Scientist: The target is a thioesterase from a Rhodobacterales bacterium, and the binder is a 70-residue minibinder.

Target sequence: MKNQISIKEISKKLKDIFPQVADKYEIISLKSNYSEVKLLSNNKNLRPGNTISGPSMFELADLSFYIAIMASTDLGDKSVTTNVSINFIKKPLLSNLLGISQIKKMGKRLVVGDVEILSEDKKQIYAQALFTYSIPRN

Starting design: MAEVERFRREVARLARRYVATPEEGRLLEAVVRALVKALEAGGDYSVDEALRIIEYQARNIQRVFREANQ

In silico complex, binder last:
């Protein structure tokens, strides 16, 4: 059997290295160069006016991309964000959100890809982002 | 119809101007797909706003890939 990283293994690893965020998110799907992560939102995610905040959407997007990297390479858990460009397209009311990440370039030092922030039914898009992470040497 | 054709022509122009590799092309296509979703959903973006965002992201894609290739 090839070494396959499962949702259970990645979820456990996230709990070990990021315990304060682990219970806020649920990994829905993992594939090579792909993740789908759900934000379990609550009132702490809201800005004045009762829409989910930009920082909350950013955190979901960043974590989604990080999870895709962690599932796709051995040193992925040590990778760090180096560049982000995000567009907030529509303000979501209180609801769970999906972050869908795709890695488009897995380079020696840099990983580049995109994330969409969607409603749970995937019919509404709230944000799109481009991400660059760096992978440490070793 | 005319607006859809204009959108397609402008996206093609941006791809020719900013995309040098298949990887950049796939990333730009992902950006375009996201903005098409926003337009179809009846969101706050007009076609011109979507094109402006797509161009901004095309420039970012080019910059990031140039930095990655040194």
């Amino acid at each position: 059997m090839k070494n396959q990283i499962s949702i259970k293994e990645i979820s456990k690893k996230l709990k070990d290295i990021f315990p304060q965020v682990a219970d806020k998110y649920e990994i829905i799907s993992l594939k090579s160069n792909y993740s789908e992560v759900k934000l379990l939102s609550n009132n702490k995610n809201l800005r004045p006016g009762n829409t989910i905040s930009g920082p909350s959407m950013f955190e979901l997007a960043d974590l989604s991309f990080y999870i895709a990297i962690m599932a796709s390479t051995d040193l992925g858990d040590k990778s760090v964000t180096t560049n982000v460009s995000i567009n907030f397209i529509k303000k979501p009311l209180l609801s769970n959100l999906l972050g869908i990440s795709q890695i488009k370039k897995m380079g020696k030092r840099l990983v580049v890809g995109d994330v969409e922030i969607l409603s749970e039914d995937k019919k509404q898009i709230y944000a799109q982002a481009l991400f660059t992470y760096s992978i440490p040497r070793n | 119809m005319a607006e859809v054709e204009r959108f397609r022509r402008e996206v093609a122009r941006l791809a020719r101007r900013y995309v040098a590799t298949p990887e950049e092309g796939r990333l730009l296509e992902a950006v375009v797909r996201a903005l098409v979703k926003a337009l179809e959903a009846g969101g706050d973006y007009s076609v011109d706003e979507a094109l402006r965002i797509i161009e901004y992201q095309a420039r970012n894609i080019q910059r990031v890939f140039r930095e990655a290739n040194q």

How does the binder sit?

Colleague: The structures and outcomes here are all computed rather than measured, with each effect inferred by comparing predicted interfaces. The binder lays its second and third helices across the target's strands. Its Leu27, Ile61, Val64, Phe65 and Ala68 cover a patch that includes the target's Leu110, Val112 and Leu130. Binder Gln57 and Asn60 hydrogen-bond to target Ser85, while binder Glu23 and Lys37 form salt bridges with target Lys105 and Glu116, respectively.

Scientist: The first candidate is Gly43Ser, in a binder loop, where the glycine has no steady contact with the target. What happens?

Colleague: It is predicted to bind worse, and the model cannot place it with confidence. Contacts don't explain this, though glycine may allow a backbone turn that serine finds harder to adopt.

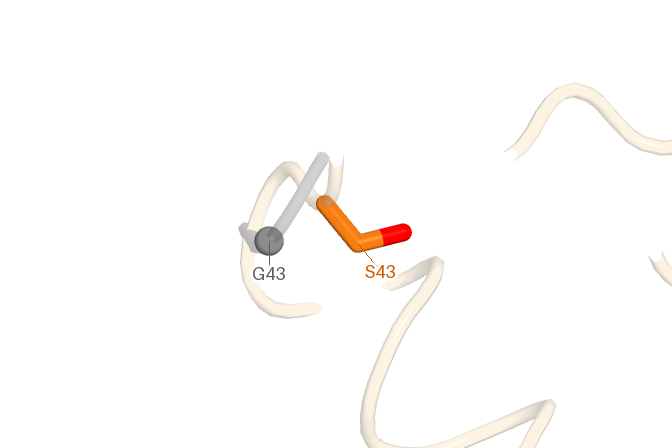
Gly43Ser is shown with no target residue close enough to draw; in the close-ups, old side chains are gray, new ones orange and target residues blue. In every panel, a dashed line is a polar contact in that particular model; the text follows the consensus of the predictions, so the two can differ.

Scientist: What about Ala68Phe? That alanine, near the end of helix 3, rests against the target's Leu110.

Colleague: Predicted binding is essentially unchanged. The ring also meets Leu110, but other contacts shuffle: binder Leu27 trades target Asp114 and Leu130 for Val112, which binder Val64 leaves. Gains and losses may cancel. The starting design remains the incumbent, the best so far.

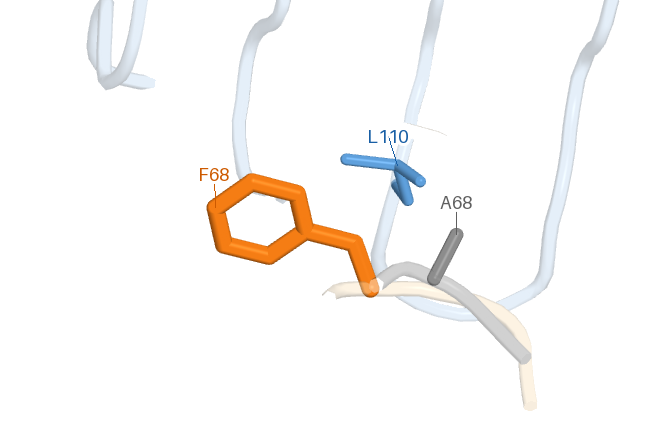
Ala68Phe is shown with target Leu110.

Scientist: Suppose Ala68Leu comes together with Ala41Tyr. Ala68 touches target Leu110, and Ala41, in helix 2, only grazes target Gln124.

Colleague: The pair is computed to be unfavorable, and no reliable binding arrangement emerges. Either change could be responsible, although the tolerance for phenylalanine suggests that bulk at 68 is not the whole explanation.

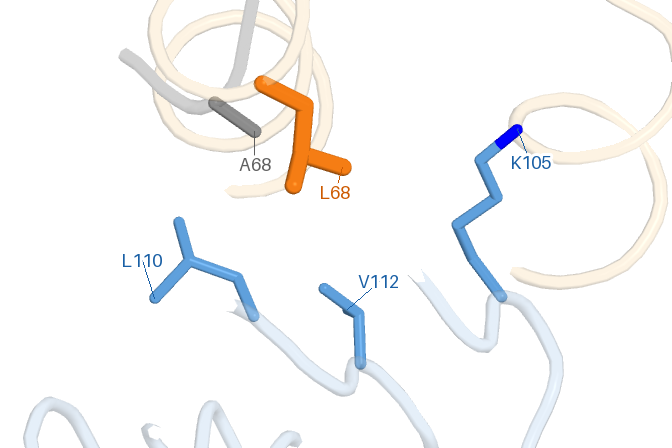
Ala68Leu is shown with target Lys105, Leu110 and Val112.

Scientist: How does Ile61Gly fare? The isoleucine lies in helix 3, against the target's Leu130.

Colleague: It is predicted to weaken binding greatly, leaving the binder's placement uncertain. Glycine removes a hydrophobic side chain from the middle of the interface and makes the helix more flexible, and both probably matter.

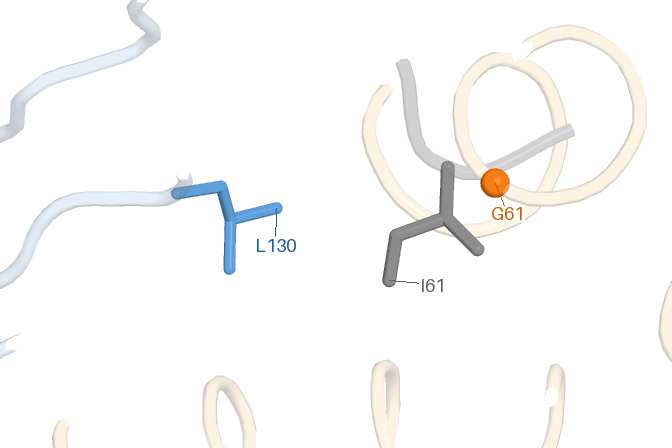
Ile61Gly is shown with target Leu130.

Scientist: Take Glu23Pro with Val64Pro. Glu23, early in helix 2, forms the salt bridge to target Lys105, and Val64, in helix 3, touches target Val112.

Colleague: Predicted binding is weaker, with no dependable model of the complex. Proline cannot keep the salt bridge at 23, and lacking a backbone NH, it may distort helix 3 at 64. The two effects can't be separated.

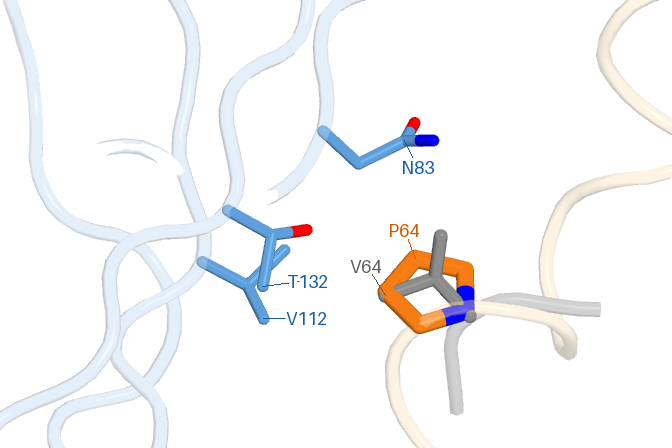
Val64Pro is shown with target Asn83, Val112 and Thr132.

Scientist: And Glu23Pro with Phe65Tyr? Glu23 pairs with target Lys105, while Phe65, in helix 3, lies against that lysine and Val112.

Colleague: This candidate is predicted to bind much worse, and its position on the target is unresolved. The added hydroxyl may be awkward in a nonpolar contact, but the proline could equally be the cause.

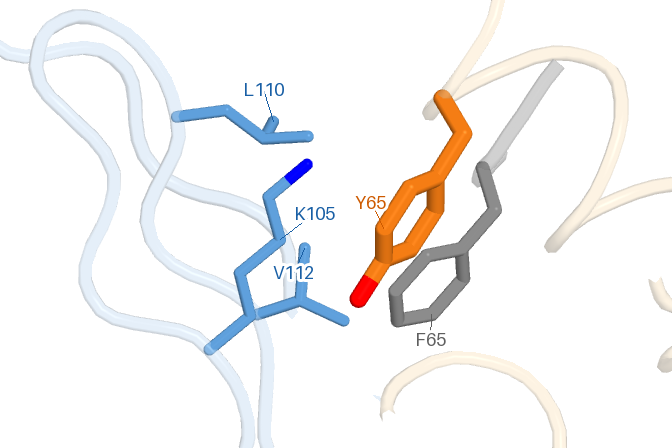
Phe65Tyr is shown with target Lys105, Leu110 and Val112.

Scientist: Next come Ala30Arg and Tyr56Glu together. Ala30, in helix 2, hardly reaches the target's Lys104, Asp114 and Glu116, and Tyr56, in helix 3, just brushes its Ser85.

Colleague: Together they are predicted to strengthen binding, so this becomes the incumbent. Arg30 lies along target Gln102, Lys104 and Asp114 and forms salt bridges with Asp114 and Glu116. Glu56 only skims target Asn87. Binder Lys37 gives up Glu116 for Ile125 and the backbone of Lys122, and binder Gln57 adds a hydrogen bond to the Ser85 backbone. The acidic partners plausibly outweigh the arginine's closeness to positive Lys104, but neither change appears alone, so the credit belongs to the pair.

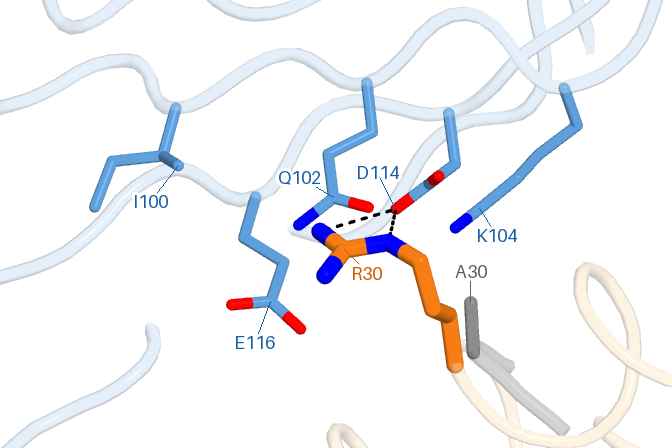
Ala30Arg is shown with target Ile100, Gln102, Lys104, Asp114 and Glu116.

Scientist: On that background, what does Val64Ala do? The valine sits against the target's Val112.

Colleague: The change is computed to be favorable and is carried forward. Alanine still reaches Val112, and binder Phe65 gains target Lys104, although binder Glu23 loses its salt bridge and Ala68 leaves target Leu110. Alanine suits a helix better than valine or proline does, and its small size may let this one settle more comfortably.

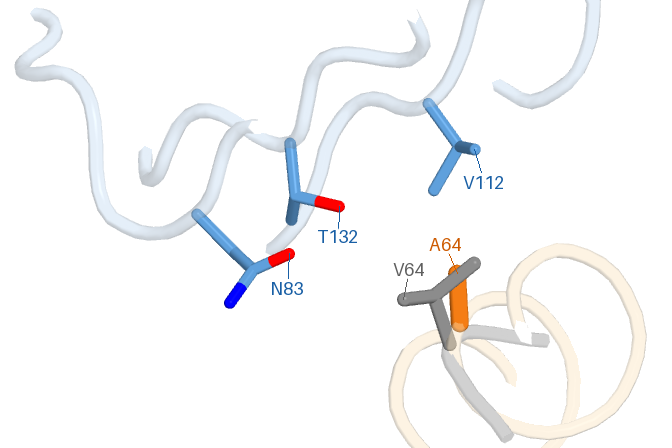
Val64Ala is shown with target Asn83, Val112 and Thr132.

Scientist: Now Ala68Tyr. In the incumbent, that alanine touches the target's Lys105.

Colleague: Predicted binding is far weaker, and the binder has no trustworthy placement. Phenylalanine is tolerated here in the starting design, so the trouble may be the hydroxyl, or a changed fit now that position 64 is smaller.

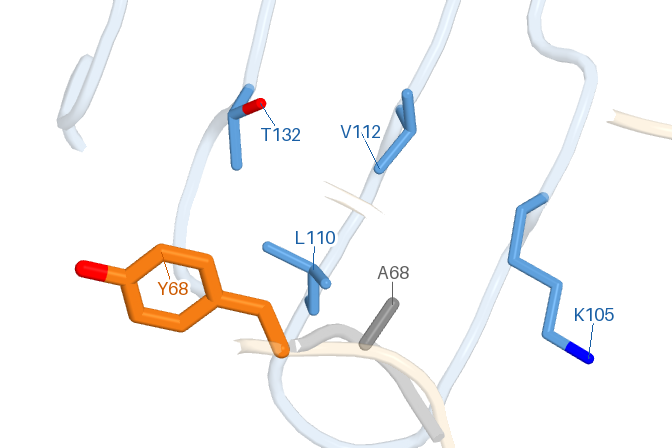
Ala68Tyr is shown with target Lys105, Leu110, Val112 and Thr132.

Scientist: What about Val31Asn, in helix 2, where the valine leans on the target's Gln128?

Colleague: That is computed to be strongly unfavorable, with no clear docking arrangement. Asparagine might seem a natural partner for glutamine, but this site is also near target Leu130. A polar amide probably pays to shed water there, and it supports a helix poorly.

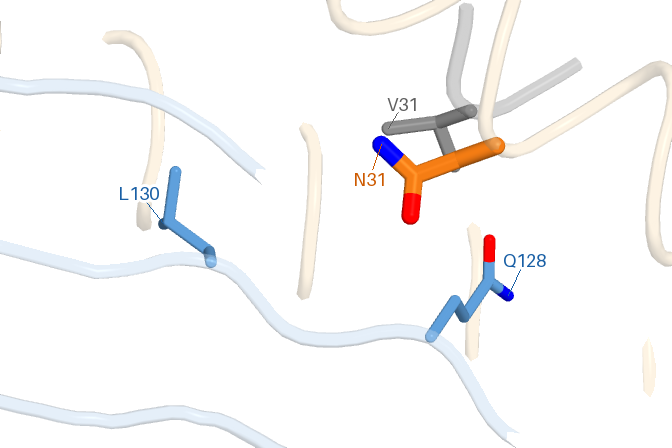
Val31Asn is shown with target Gln128 and Leu130.

Scientist: Consider Leu27Phe with Phe65Ala. Leu27, in helix 2, touches target Lys104, Gly113, Asp114 and Leu130. Phe65 covers target Lys104, Lys105 and Val112.

Colleague: The combination is predicted to bind worse. Phe27 keeps Asp114 and Leu130 but loses Lys104 and Gly113, and Ala65 makes no lasting contact. Binder Gln57 also loses its bond to the Ser85 backbone. A ring at 27 apparently cannot replace the one at 65, though each change's share of the loss is unknown.

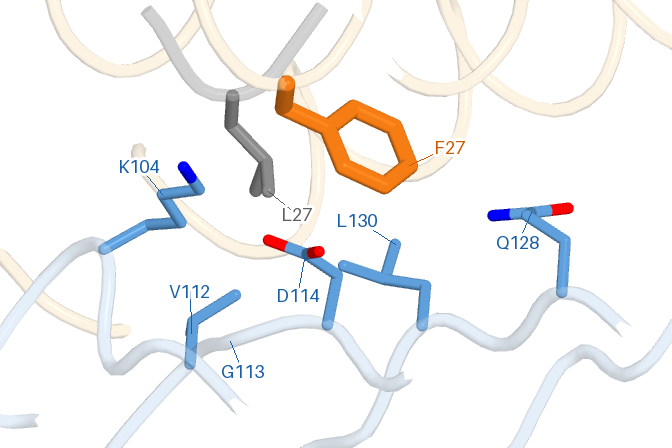
Leu27Phe is shown with target Lys104, Val112, Gly113, Asp114, Gln128 and Leu130.

Scientist: How about Ala34His? This helix 2 alanine sits against the target's Glu116 and Gln128.

Colleague: It is predicted to weaken binding sharply. Histidine keeps those neighbors, hydrogen-bonds to Glu116 and reaches target Ile125. However, binder Arg30 no longer lies snugly on Gln102 and Asp114, and binder Val31 loses Gln128. The larger side chain seems to win its own contacts by displacing its neighbors.

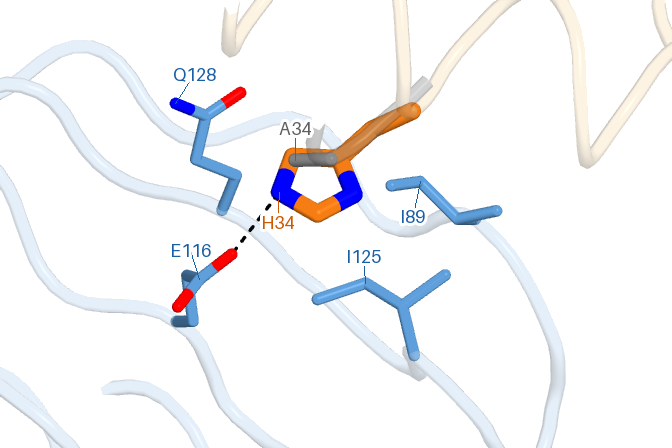
Ala34His is shown with target Ile89, Glu116, Ile125 and Gln128.

Scientist: And Tyr45Leu, in the loop between helices 2 and 3? The tyrosine rests on the target's Ile89.

Colleague: Predicted binding is stronger, making this the new incumbent. Leucine scarcely touches Ile89, and binder Ala34 loses target Gln128, so the contacts don't account for the gain. Leucine may simply suit the binder's own loop better.

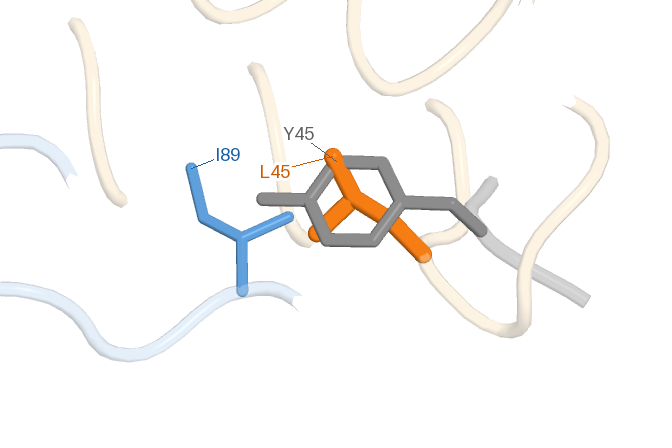
Tyr45Leu is shown with target Ile89.

Scientist: What happens with Phe65His? The phenylalanine still spans the target's Lys104, Lys105 and Val112.

Colleague: The candidate is predicted to bind far worse. Histidine retains only Lys105. Its smaller, more polar ring is probably a poor match for valine and the hydrocarbon stems of the lysines. This change stands alone, so it argues for phenylalanine more directly than the paired changes to tyrosine and alanine do.

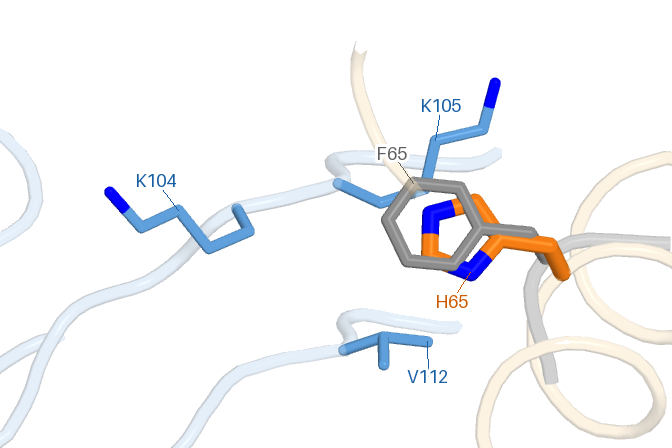
Phe65His is shown with target Lys104, Lys105 and Val112.

Scientist: Then Gln57Trp, in helix 3. The glutamine hydrogen-bonds to the side chain and backbone of target Ser85 and to Gln128, and it touches Leu130.

Colleague: This change is computed to be highly unfavorable. Tryptophan spreads over target Asn87, Gln128, Ala129 and Leu130 but makes none of those hydrogen bonds. Binder Lys37 also loses target Lys122 and Ile125. A bulky ring seems unable to stand in for a slender amide that bridges the strands.

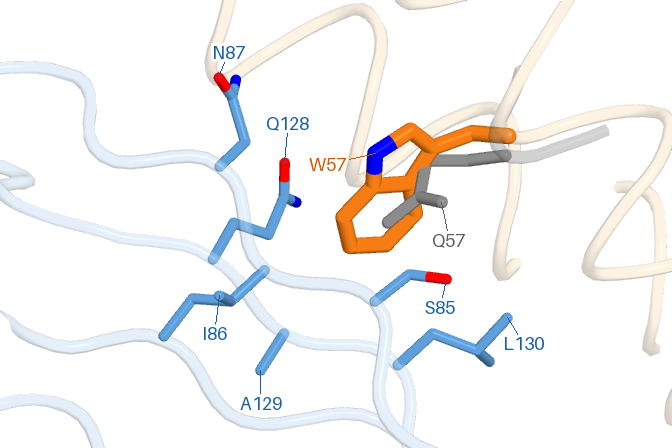
Gln57Trp is shown with target Ser85, Ile86, Asn87, Gln128, Ala129 and Leu130.

Scientist: What of Arg30Pro with Ile53Ala? Arg30 has its salt bridges to target Asp114 and Glu116, and Ile53, in helix 3, lies against target Asn87.

Colleague: Predicted binding is much weaker. Pro30 loses the salt bridges and only grazes the surface, while Ala53 hardly reaches Asn87. Lost charge pairing, a proline in mid-helix and reduced packing at 53 could all contribute, so this doesn't isolate the arginine's value.

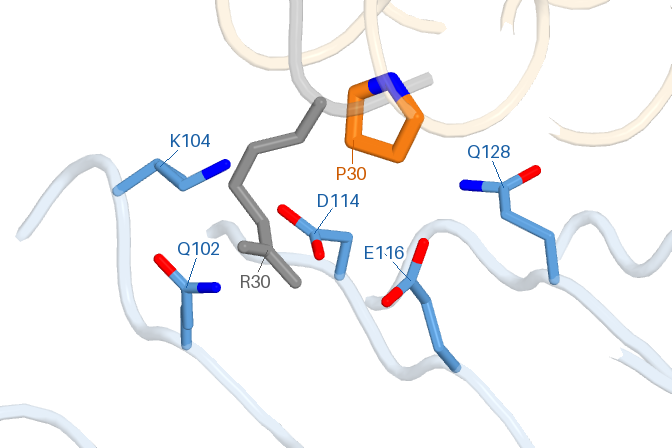
Arg30Pro is shown with target Gln102, Lys104, Asp114, Glu116 and Gln128.

Scientist: And Gln57Tyr, replacing the glutamine that links target Ser85 and Gln128 and touches Leu130?

Colleague: It is predicted to weaken binding substantially. Tyrosine hydrogen-bonds to the backbones of target Ser85, Gln128 and Ala129 and covers the same residues as tryptophan. Yet the bonds to the Ser85 and Gln128 side chains disappear, and binder Lys37 again loses Ile125. Both rings suggest that glutamine's size and particular hydrogen bonds matter more than added contact.

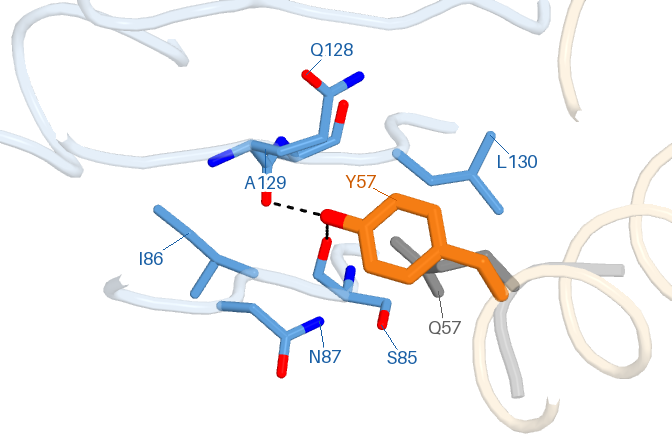
Gln57Tyr is shown with target Ser85, Ile86, Asn87, Gln128, Ala129 and Leu130.

Scientist: Which design comes out best overall?

Colleague: The one carrying Ala30Arg, Tyr45Leu, Tyr56Glu and Val64Ala. It is predicted to bind far better than the start, and its interface is modelled with confidence.

Final design: MAEVERFRREVARLARRYVATPEEGRLLERVVRALVKALEAGGDLSVDEALRIIEEQARNIQRAFREANQ

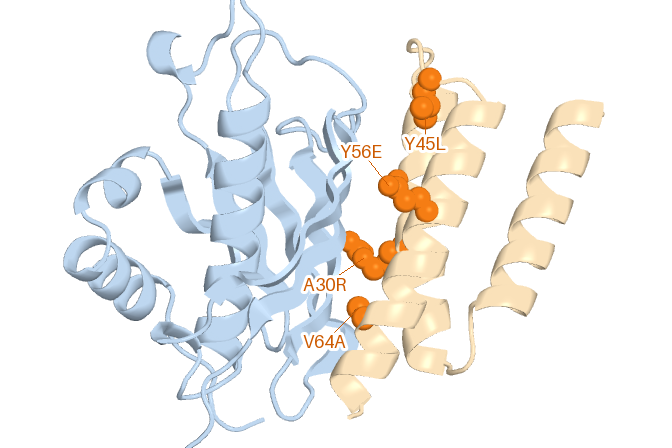
The whole final complex is shown with the target in pale blue, the binder in pale orange and the side chains that differ from the start as orange spheres.

Scientist: So what does this target want from a binder?

Colleague: The predictions favor nonpolar cover around the target's Val112 and Leu130, with Leu27, Val31, Ile61 and Phe65 on the binder, though the evidence for Leu27 comes from a paired change. Beside that patch, they favor Gln57 bridging target Ser85 and Gln128. They also favor Arg30, facing target Asp114 and Glu116, in combination with Glu56. Binder Lys37, Asn60, Arg63 and Asn69 add hydrogen bonds in the final model, but no candidate changes them.

Alanine is preferred over histidine at 34 and over valine at 64, and it suffices at 68. In the loop, the predictions favor keeping Gly43 and using leucine at 45. They argue against aromatic rings at 57, polar replacements at 31 and 65, tyrosine at 68 and glycine at 61. Helix prolines also look risky, although they appear only in paired changes. Throughout, a side chain's extra contacts are a poor guide unless its neighbors also keep their fit.